# Side-chain changes in a minibinder against a Clostridium methyltransferase

The target is a methyltransferase from Clostridium.

Target sequence: MNMNDKAARFDKMVRERKDDELGLFEKYDEILCKIRKKIIDSKAKTVIDIGCGTGNLCGQLSKTIEVIGIDKSKEMLEGAKEKYKNMKFVQGSFLDKAFMQNKADIVVTTFAFHALKEDQKKAAIKNMLGYLKRDGKIIIADYMFKNDLEKEKCKKNLLFLERRELWEAVNCKYYSKVEVLENYVRQLGLEVNSEYIVNFTWIVEIVKKS

Starting binder sequence: MPPTPAQRRNRDRLRYLVTKYLFAALLTGDDANYQKYEHYRRARDVAYAYGPTTVAEAERIARAQ

Backbone model:
């Protein structure tokens, strides 16, 4: 299967939402459009996308915006390079030291941050801040719980419905708790804003103030 | 007809595996994760249609189709 077929397969899976019993792909295109609008409204000239996948988020931005996509998956990057020849790509992760410092207007990540354990999330935020210019912004869109209470309510509800397997699928990942993330960012002295979108999806914005 | 406890456990495990690899496939774009998603999706469907009580038996039946 060539890279174009694989990209088309990804788009079909997300669009049809087959087997999406947790609603993880609900409003996927709308969420990406919302994030692109945030990037455009900020007048960003340089954007880093960590966990960029096939490049669907930033590949649709104006060619006047310099975009660097980072992903661990060489296969994803190969597909992204074929589809979005205007982007630059680097194989890497959240935890690699910044290959440029103080130059990005925005660091964005979508649906990848929940792979990181709590201490790794802290390290990832510090690395993302390292990419940013003064007054730059981090945008994290991901599956999260608001707090421990909402996580416990989710567990009780899925167990009451006899859907323990869905709870196990959620709990095998490291969904952020929005309030924990906000508290950590505020301890760093930085501004943070969080927005609930749908199901488990939140957008968290962190501003690197001078 | 309601499933036996063993059939229900097998169905639950296969539902978990389907969700796990659907998610992994989308996160990584790795073809191996997509192949695992398709593999376990077929096994899950077999578990509902034919009632095997283990993942391995569901997989064996799915391969025969």

Every complex described here is modelled and every binding outcome predicted, not measured.

## 1. L22->Y

In the starting design, the first parent, L22 of helix 1 rests against target D19. With L22->Y, predicted affinity is greatly improved.

The tyrosine reaches target M13 and D20 as well as D19. The binder shifts, bringing its R15 into a salt bridge with target E21 and its T19 into hydrogen bonds with target E21 and R163, while its L26 and Y37 leave target M13. The larger ring probably seats the helix better against this acidic loop. This candidate becomes the parent.

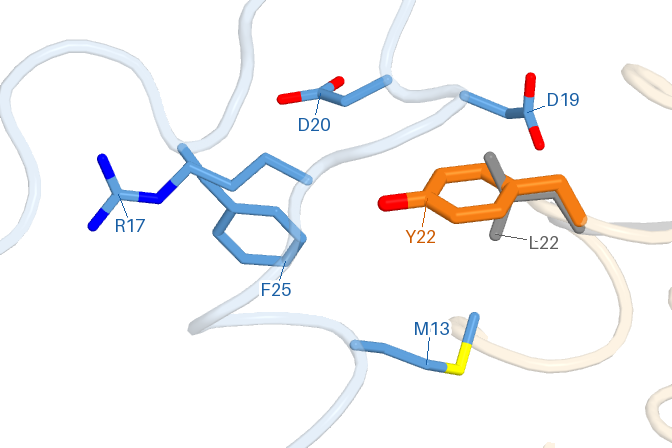
L22->Y near target M13, D19 and D20, with the old binder laid onto the new pose (old side chain gray, new orange, target residues blue). Here and below, any dashes link polar atoms that lie close in one sampled model; the discussion ignores those that don't recur across predictions.

## 2. Y22->S and L27->M

Binder Y22 lies against target M13, D19 and D20, and binder L27 against target K173. The variant with Y22->S and L27->M is predicted to bind much less strongly.

It has no reliable modelled pose, so its contacts cannot be read. Loss of the ring is a plausible cause, though the changes are not separated. The parent stays.

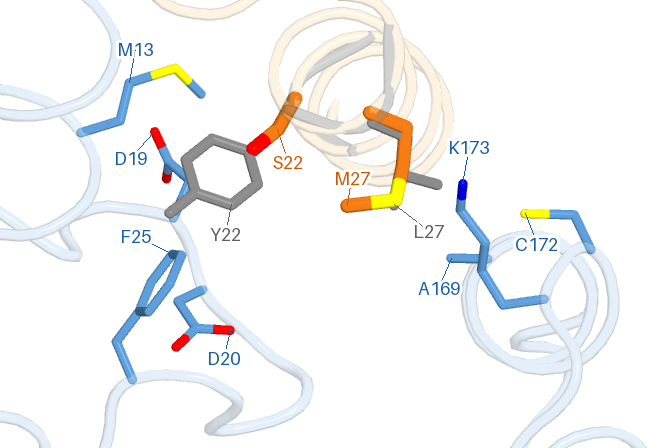
Y22->S and L27->M laid onto the parent's pose, near target M13, D19, D20 and K173.

## 3. A25->T

Binder A25, in helix 1, only grazes target M13. Under A25->T, the interface is expected to become neither stronger nor weaker.

The threonine and binder L26 now both touch target M13, while binder F23 leaves target D20. These small adjustments may cancel. The change is not kept.

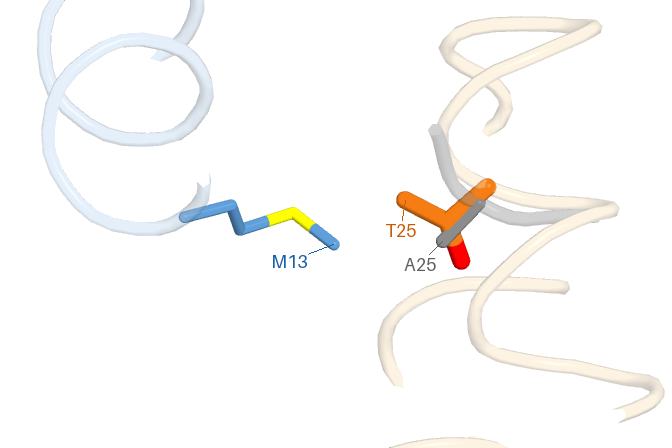
A25->T beside target M13.

## 4. Y22->N

Y22->N puts a small amide in place of the ring covering target M13, D19 and D20. The variant should, by prediction, bind far less tightly than the parent.

Asparagine hydrogen-bonds to the backbone of target K18 and D19, but the ring's packing is gone, as is the salt bridge from binder R15 to target E21. Polar bonds apparently cannot replace broad surface contact here. Y22 stays.

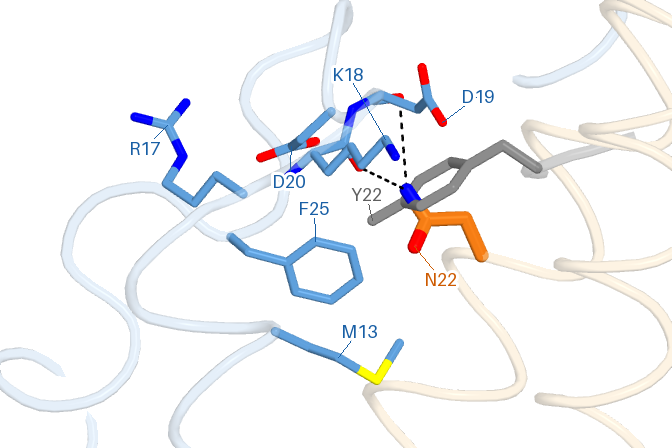
Y22->N near target M13, K18, D19 and D20.

## 5. L26->V and D30->L

Binder L26 touches target F10 and F25, while D30, in the binder's loop, skims target R9. With L26->V and D30->L, computed affinity is essentially unaltered.

Valine keeps only target F25, and the new leucine finds no steady partner. Binder Y16 gains a hydrogen bond to target E168 and binder L27 meets target H114, but links to target E21 and R163 lapse. Gains and losses seem to balance, and neither change is kept.

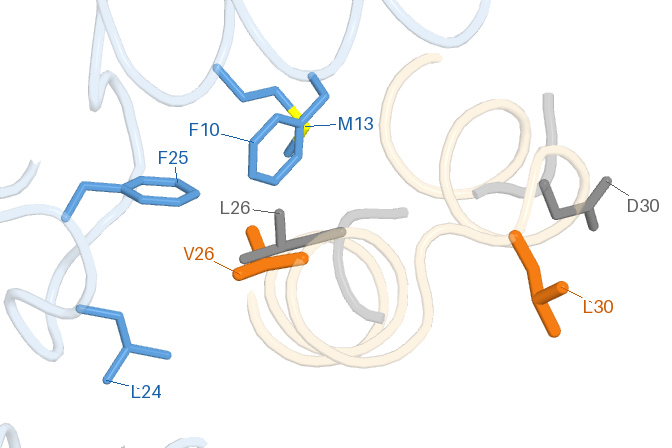
L26->V and D30->L, with target F10, M13, L24 and F25.

## 6. Y22->F and L26->M

Y22->F removes the hydroxyl from the ring on target M13, D19 and D20, and L26->M lengthens the side chain on target F10 and F25. This variant probably binds less strongly, according to the prediction.

Both residues keep their partners, with phenylalanine adding target F25 and methionine adding target M13 and V14. Binder T19, however, loses its hydrogen bond to target R163. The missing hydroxyl or methionine's flexibility could outweigh the extra packing. The parent is retained.

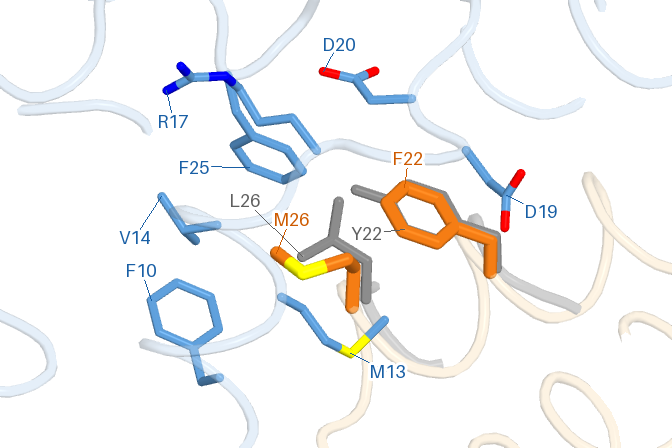
Y22->F and L26->M among target F10, M13, V14, D19, D20 and F25.

## 7. F23->Y and L26->Y

In helix 1, binder F23 contacts target D20, L22, L24 and A169, and binder L26 contacts target F10 and F25. Under F23->Y and L26->Y, the modelled interface becomes much stronger.

Both tyrosines preserve the earlier packing. Binder Y23 also reaches target L166 and hydrogen-bonds to target D20 and the backbone of target E21 and L22. Binder Y26 hydrogen-bonds to target Y143, and binder Y22 gains target F25. Tyrosine likely suits these hydrophobic sites because they have polar edges, though neither change can be credited alone. Both pass into the new parent.

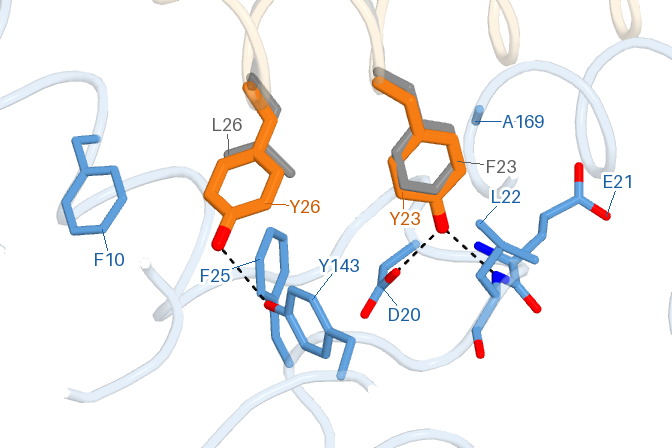
F23->Y and L26->Y with target F10, D20, E21, L22, F25 and Y143.

## 8. R15->L and T19->I

In helix 1, R15 forms a salt bridge with target E21 and lies against the like-charged target R163. Binder T19 hydrogen-bonds to both and touches target E165 and L166. The variant with R15->L and T19->I is expected to bind far less tightly than the parent.

Leucine contacts target L166 and isoleucine target L24. Neither side chain can hydrogen-bond, so the cost probably lies in the dismantled polar network. Both changes are dropped.

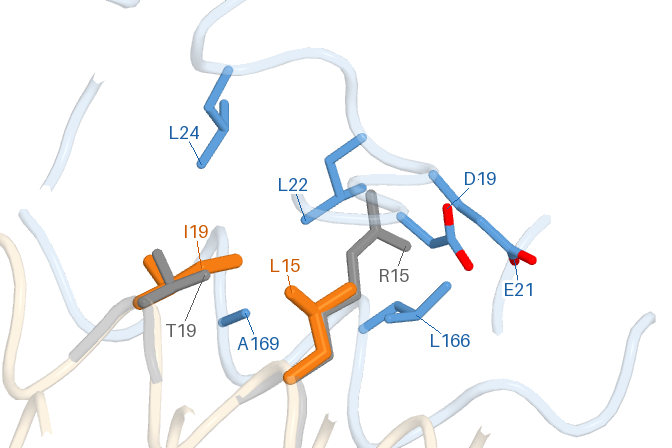
R15->L and T19->I near target E21, L24 and L166, with the old binder laid onto the new pose.

## 9. D12->K

Binder D12, in helix 1, has no lasting contact with the target. For the charge reversal D12->K, predicted affinity is about the same.

Lysine forms a salt bridge with target E162. A pair at the rim may gain little because water already solvates both charges. The parent keeps D12.

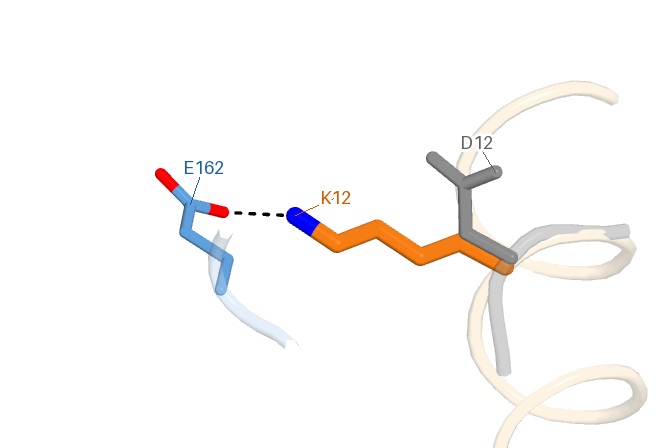
D12->K beside target E162.

## 10. L27->F and D31->L

Binder L27, in helix 1, touches target K173, and binder D31, in helix 2, forms a salt bridge with target R9. The variant with L27->F and D31->L is predicted to bind more strongly.

Phenylalanine spans target L24, H114 and K173, and leucine trades the salt bridge for packing against target N4 and R9. Binder A25 and Y26 settle against target M13, and Y26 also against target Y143. Broader nonpolar contact is the likely benefit, though each change's share is unknown. This candidate becomes the parent.

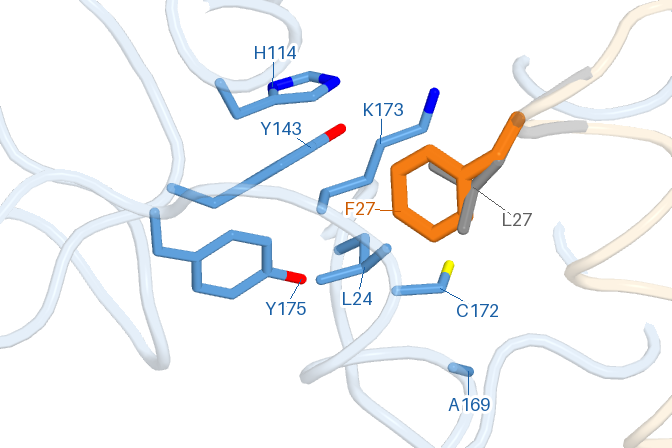
L27->F near target L24, H114 and K173.

## 11. Y34->E

Binder Y34, in helix 2, lies across target M3, R9 and M13. Under Y34->E, the computed interface stays about as strong.

Glutamate touches only target R9 but forms a salt bridge with it, while binder A25 loses target M13. The charge pair plausibly makes up for the lost packing. Y34 is retained.

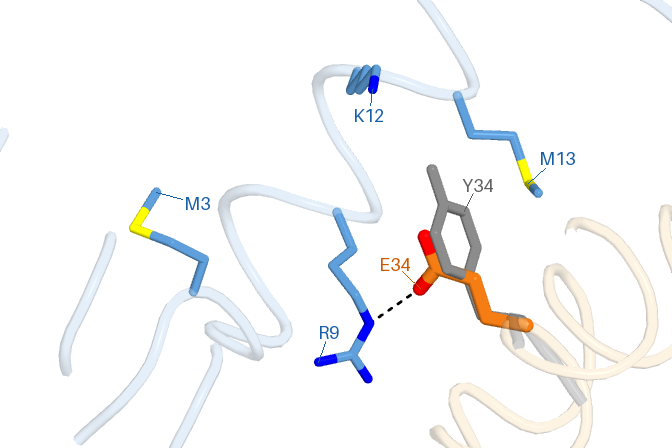
Y34->E with target M3, R9, K12 and M13.

## 12. T19->I and Y23->D

Binder T19 hydrogen-bonds to target E21 and R163, while binder Y23 bonds to the target's D20–L22 stretch and packs among its leucines. The variant with T19->I and Y23->D should bind far less tightly than the parent, as modelled.

No dependable pose emerges. Isoleucine lacks threonine's hydroxyl, and aspartate would put negative charge beside an acidic loop, so either could be responsible. Neither is carried forward.

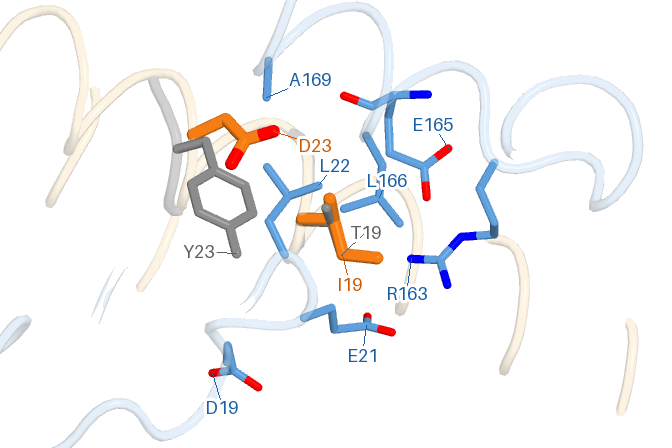
T19->I and Y23->D laid onto the parent's pose, near target E21, L22, R163 and L166.

## 13. K20->L and Y26->R

Binder K20, in helix 1, just brushes target E165. Binder Y26 sits among target F10, M13, L24, F25 and Y143, hydrogen-bonding to the last. With K20->L and Y26->R, predicted affinity is severely compromised.

The binder docks differently, with leucine on target A7 and F10. Arginine bonds to the backbone of target G51, T110 and F111, and its own backbone bonds to target H114. A charge probably fits poorly in the original hydrophobic site, although K20->L may contribute. The parent stands.

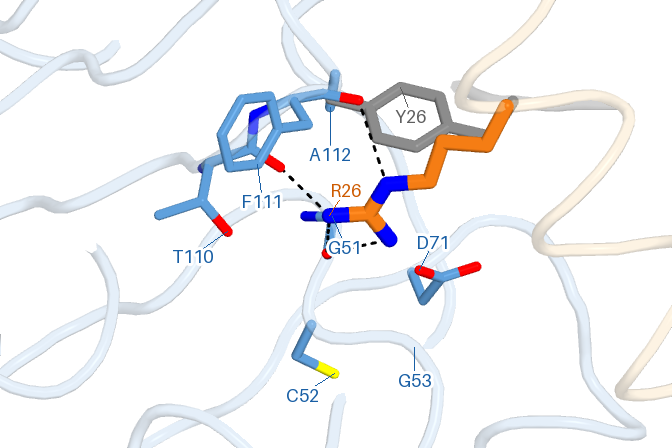
Y26->R near target G51, T110 and F111, with the old binder laid onto the new pose.

## 14. Y23->I and Y34->L

Binder Y23 hydrogen-bonds to the target's D20–L22 stretch, and binder Y34 covers target M3, R9 and M13. The prediction is that the variant with Y23->I and Y34->L binds much less strongly.

In a shifted pose, isoleucine touches target L24 and F25, and leucine target R9 and F10. The hydrogen bonds of binder Y23 disappear, along with those from binder T19 to target E21 and R163 and from binder Y16 to target R164. One or both tyrosines may hold the binder in register. Both stay.

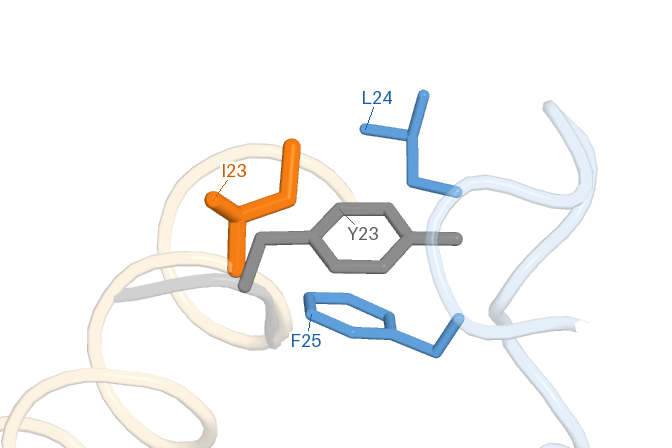
Y23->I beside target L24 and F25, with the old binder laid onto the new pose.

## 15. F27->P

Binder F27 rests on target L24, H114 and K173. Under F27->P, the interface is predicted to become weaker.

Proline makes only glancing contact with target F10, M76 and K173. Hydrogen bonds to target R163 and R164 lapse, and binder Y26 leaves target M13. Besides removing the ring, proline may distort the end of helix 1. The change is discarded.

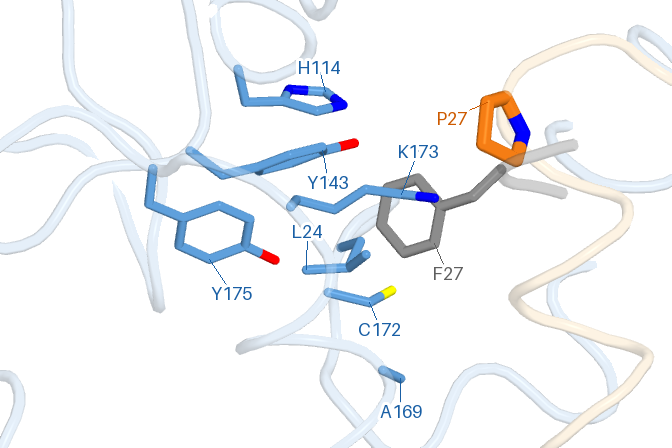
F27->P near target L24, H114 and K173.

## 16. Y26->F and F27->W

Y26->F removes the hydroxyl bonded to target Y143, and F27->W enlarges the ring on target L24, H114 and K173. The variant is expected to bind about as well as the parent.

Phenylalanine keeps target F10, M13 and F25 but loses L24 and Y143. Tryptophan adds target Y143 and C172 and a hydrogen bond to the backbone of target A169. The changes may offset each other, or each may matter little. The parent is unchanged.

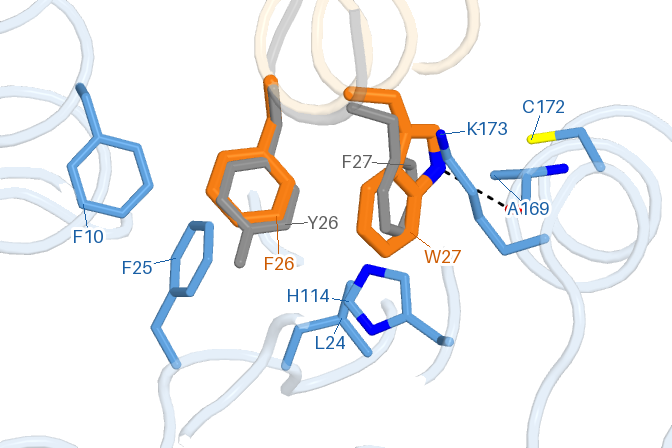
Y26->F and F27->W among target F10, F25, H114, A169 and C172.

## 17. Y34->Q

Y34->Q puts a neutral amide in place of the ring on target M3, R9 and M13. Predicted affinity is compromised.

Glutamine makes no stable contact, and the binder adopts another pose. Since the similarly sized glutamate is tolerated, this position seems to need a hold on the target around R9, through either a ring or a negative charge. Y34 remains.

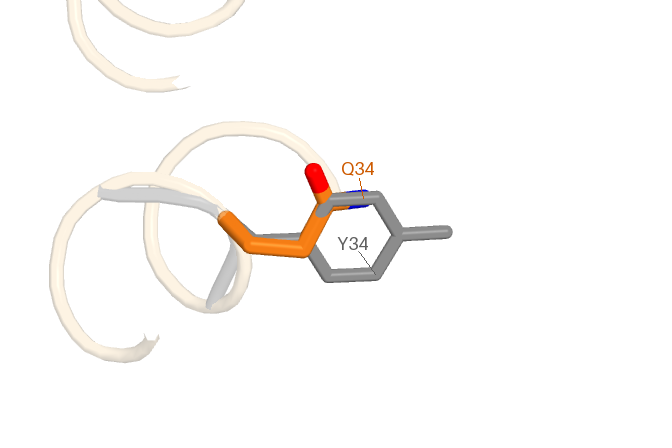
Y34->Q, with the old binder laid onto the new pose and no target residue close enough to draw.

## 18. Y23->H and Y26->I

Binder Y23 bonds to the target's D20–L22 stretch, and binder Y26 bonds to target Y143 beside F10, M13, L24 and F25. The variant with Y23->H and Y26->I is computed to bind much less strongly.

Histidine retains only target L22 and A169, and isoleucine only target M13 and F25. Both tyrosines' hydrogen bonds vanish, and binder Y22 and F27 lose some packing. Because valine is tolerated at position 26 in candidate 5, histidine may be the costlier change, but it is not isolated. The parent is kept.

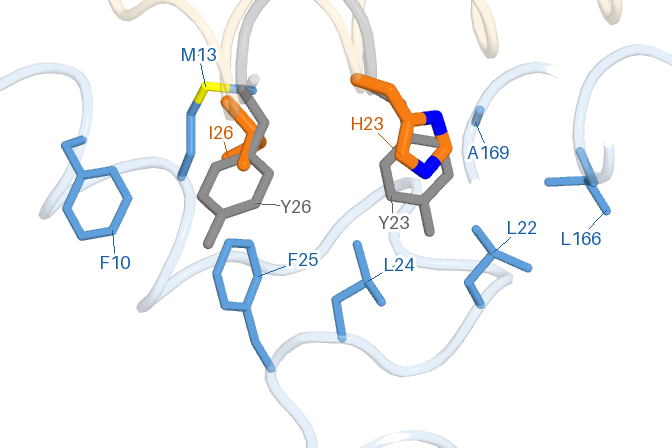
Y23->H and Y26->I with target M13, L22, F25 and A169.

## What the target wants from a binder

The best design is candidate 10, which carries L22->Y, F23->Y, L26->Y, L27->F and D31->L and is predicted to bind far more strongly than the start.

Its sequence: MPPTPAQRRNRDRLRYLVTKYYYAAYFTGDLANYQKYEHYRRARDVAYAYGPTTVAEAERIARAQ

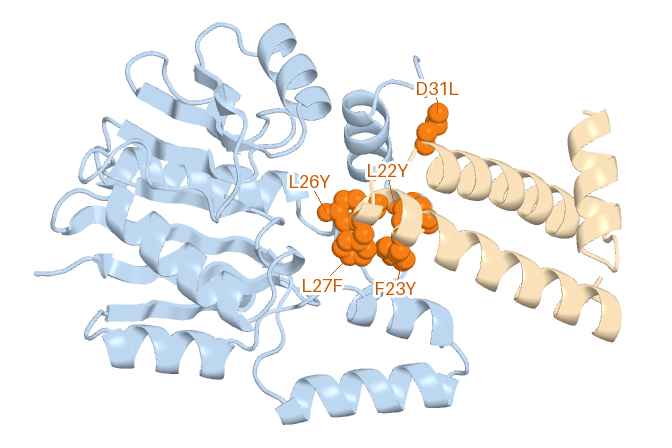
The final complex, with the target pale blue, the binder pale orange and side chains that differ from the start as orange spheres.

The predictions favor an aromatic face on binder helix 1. Tyrosine at 22 covers target M13, D19 and D20, and tyrosine at 23 both packs against and hydrogen-bonds to the target's acidic loop. Position 26 suits a ring against target F10 and F25, and position 27 a ring against target L24, H114 and K173. Tyrosine with phenylalanine, or phenylalanine with tryptophan, serve about equally at 26 and 27.

Beside this face, they favor keeping binder R15 and T19 as polar partners around target E21. On helix 2, they favor tyrosine or glutamate at 34, facing target R9, while leucine at 31 is supported only together with binder F27.

They disfavor small polar residues at binder position 22, proline at 27 and glutamine at 34. On the less direct evidence of paired changes, they also disfavor hydrophobic replacements at 15 and 19, aspartate, isoleucine or histidine at 23, and arginine at 26.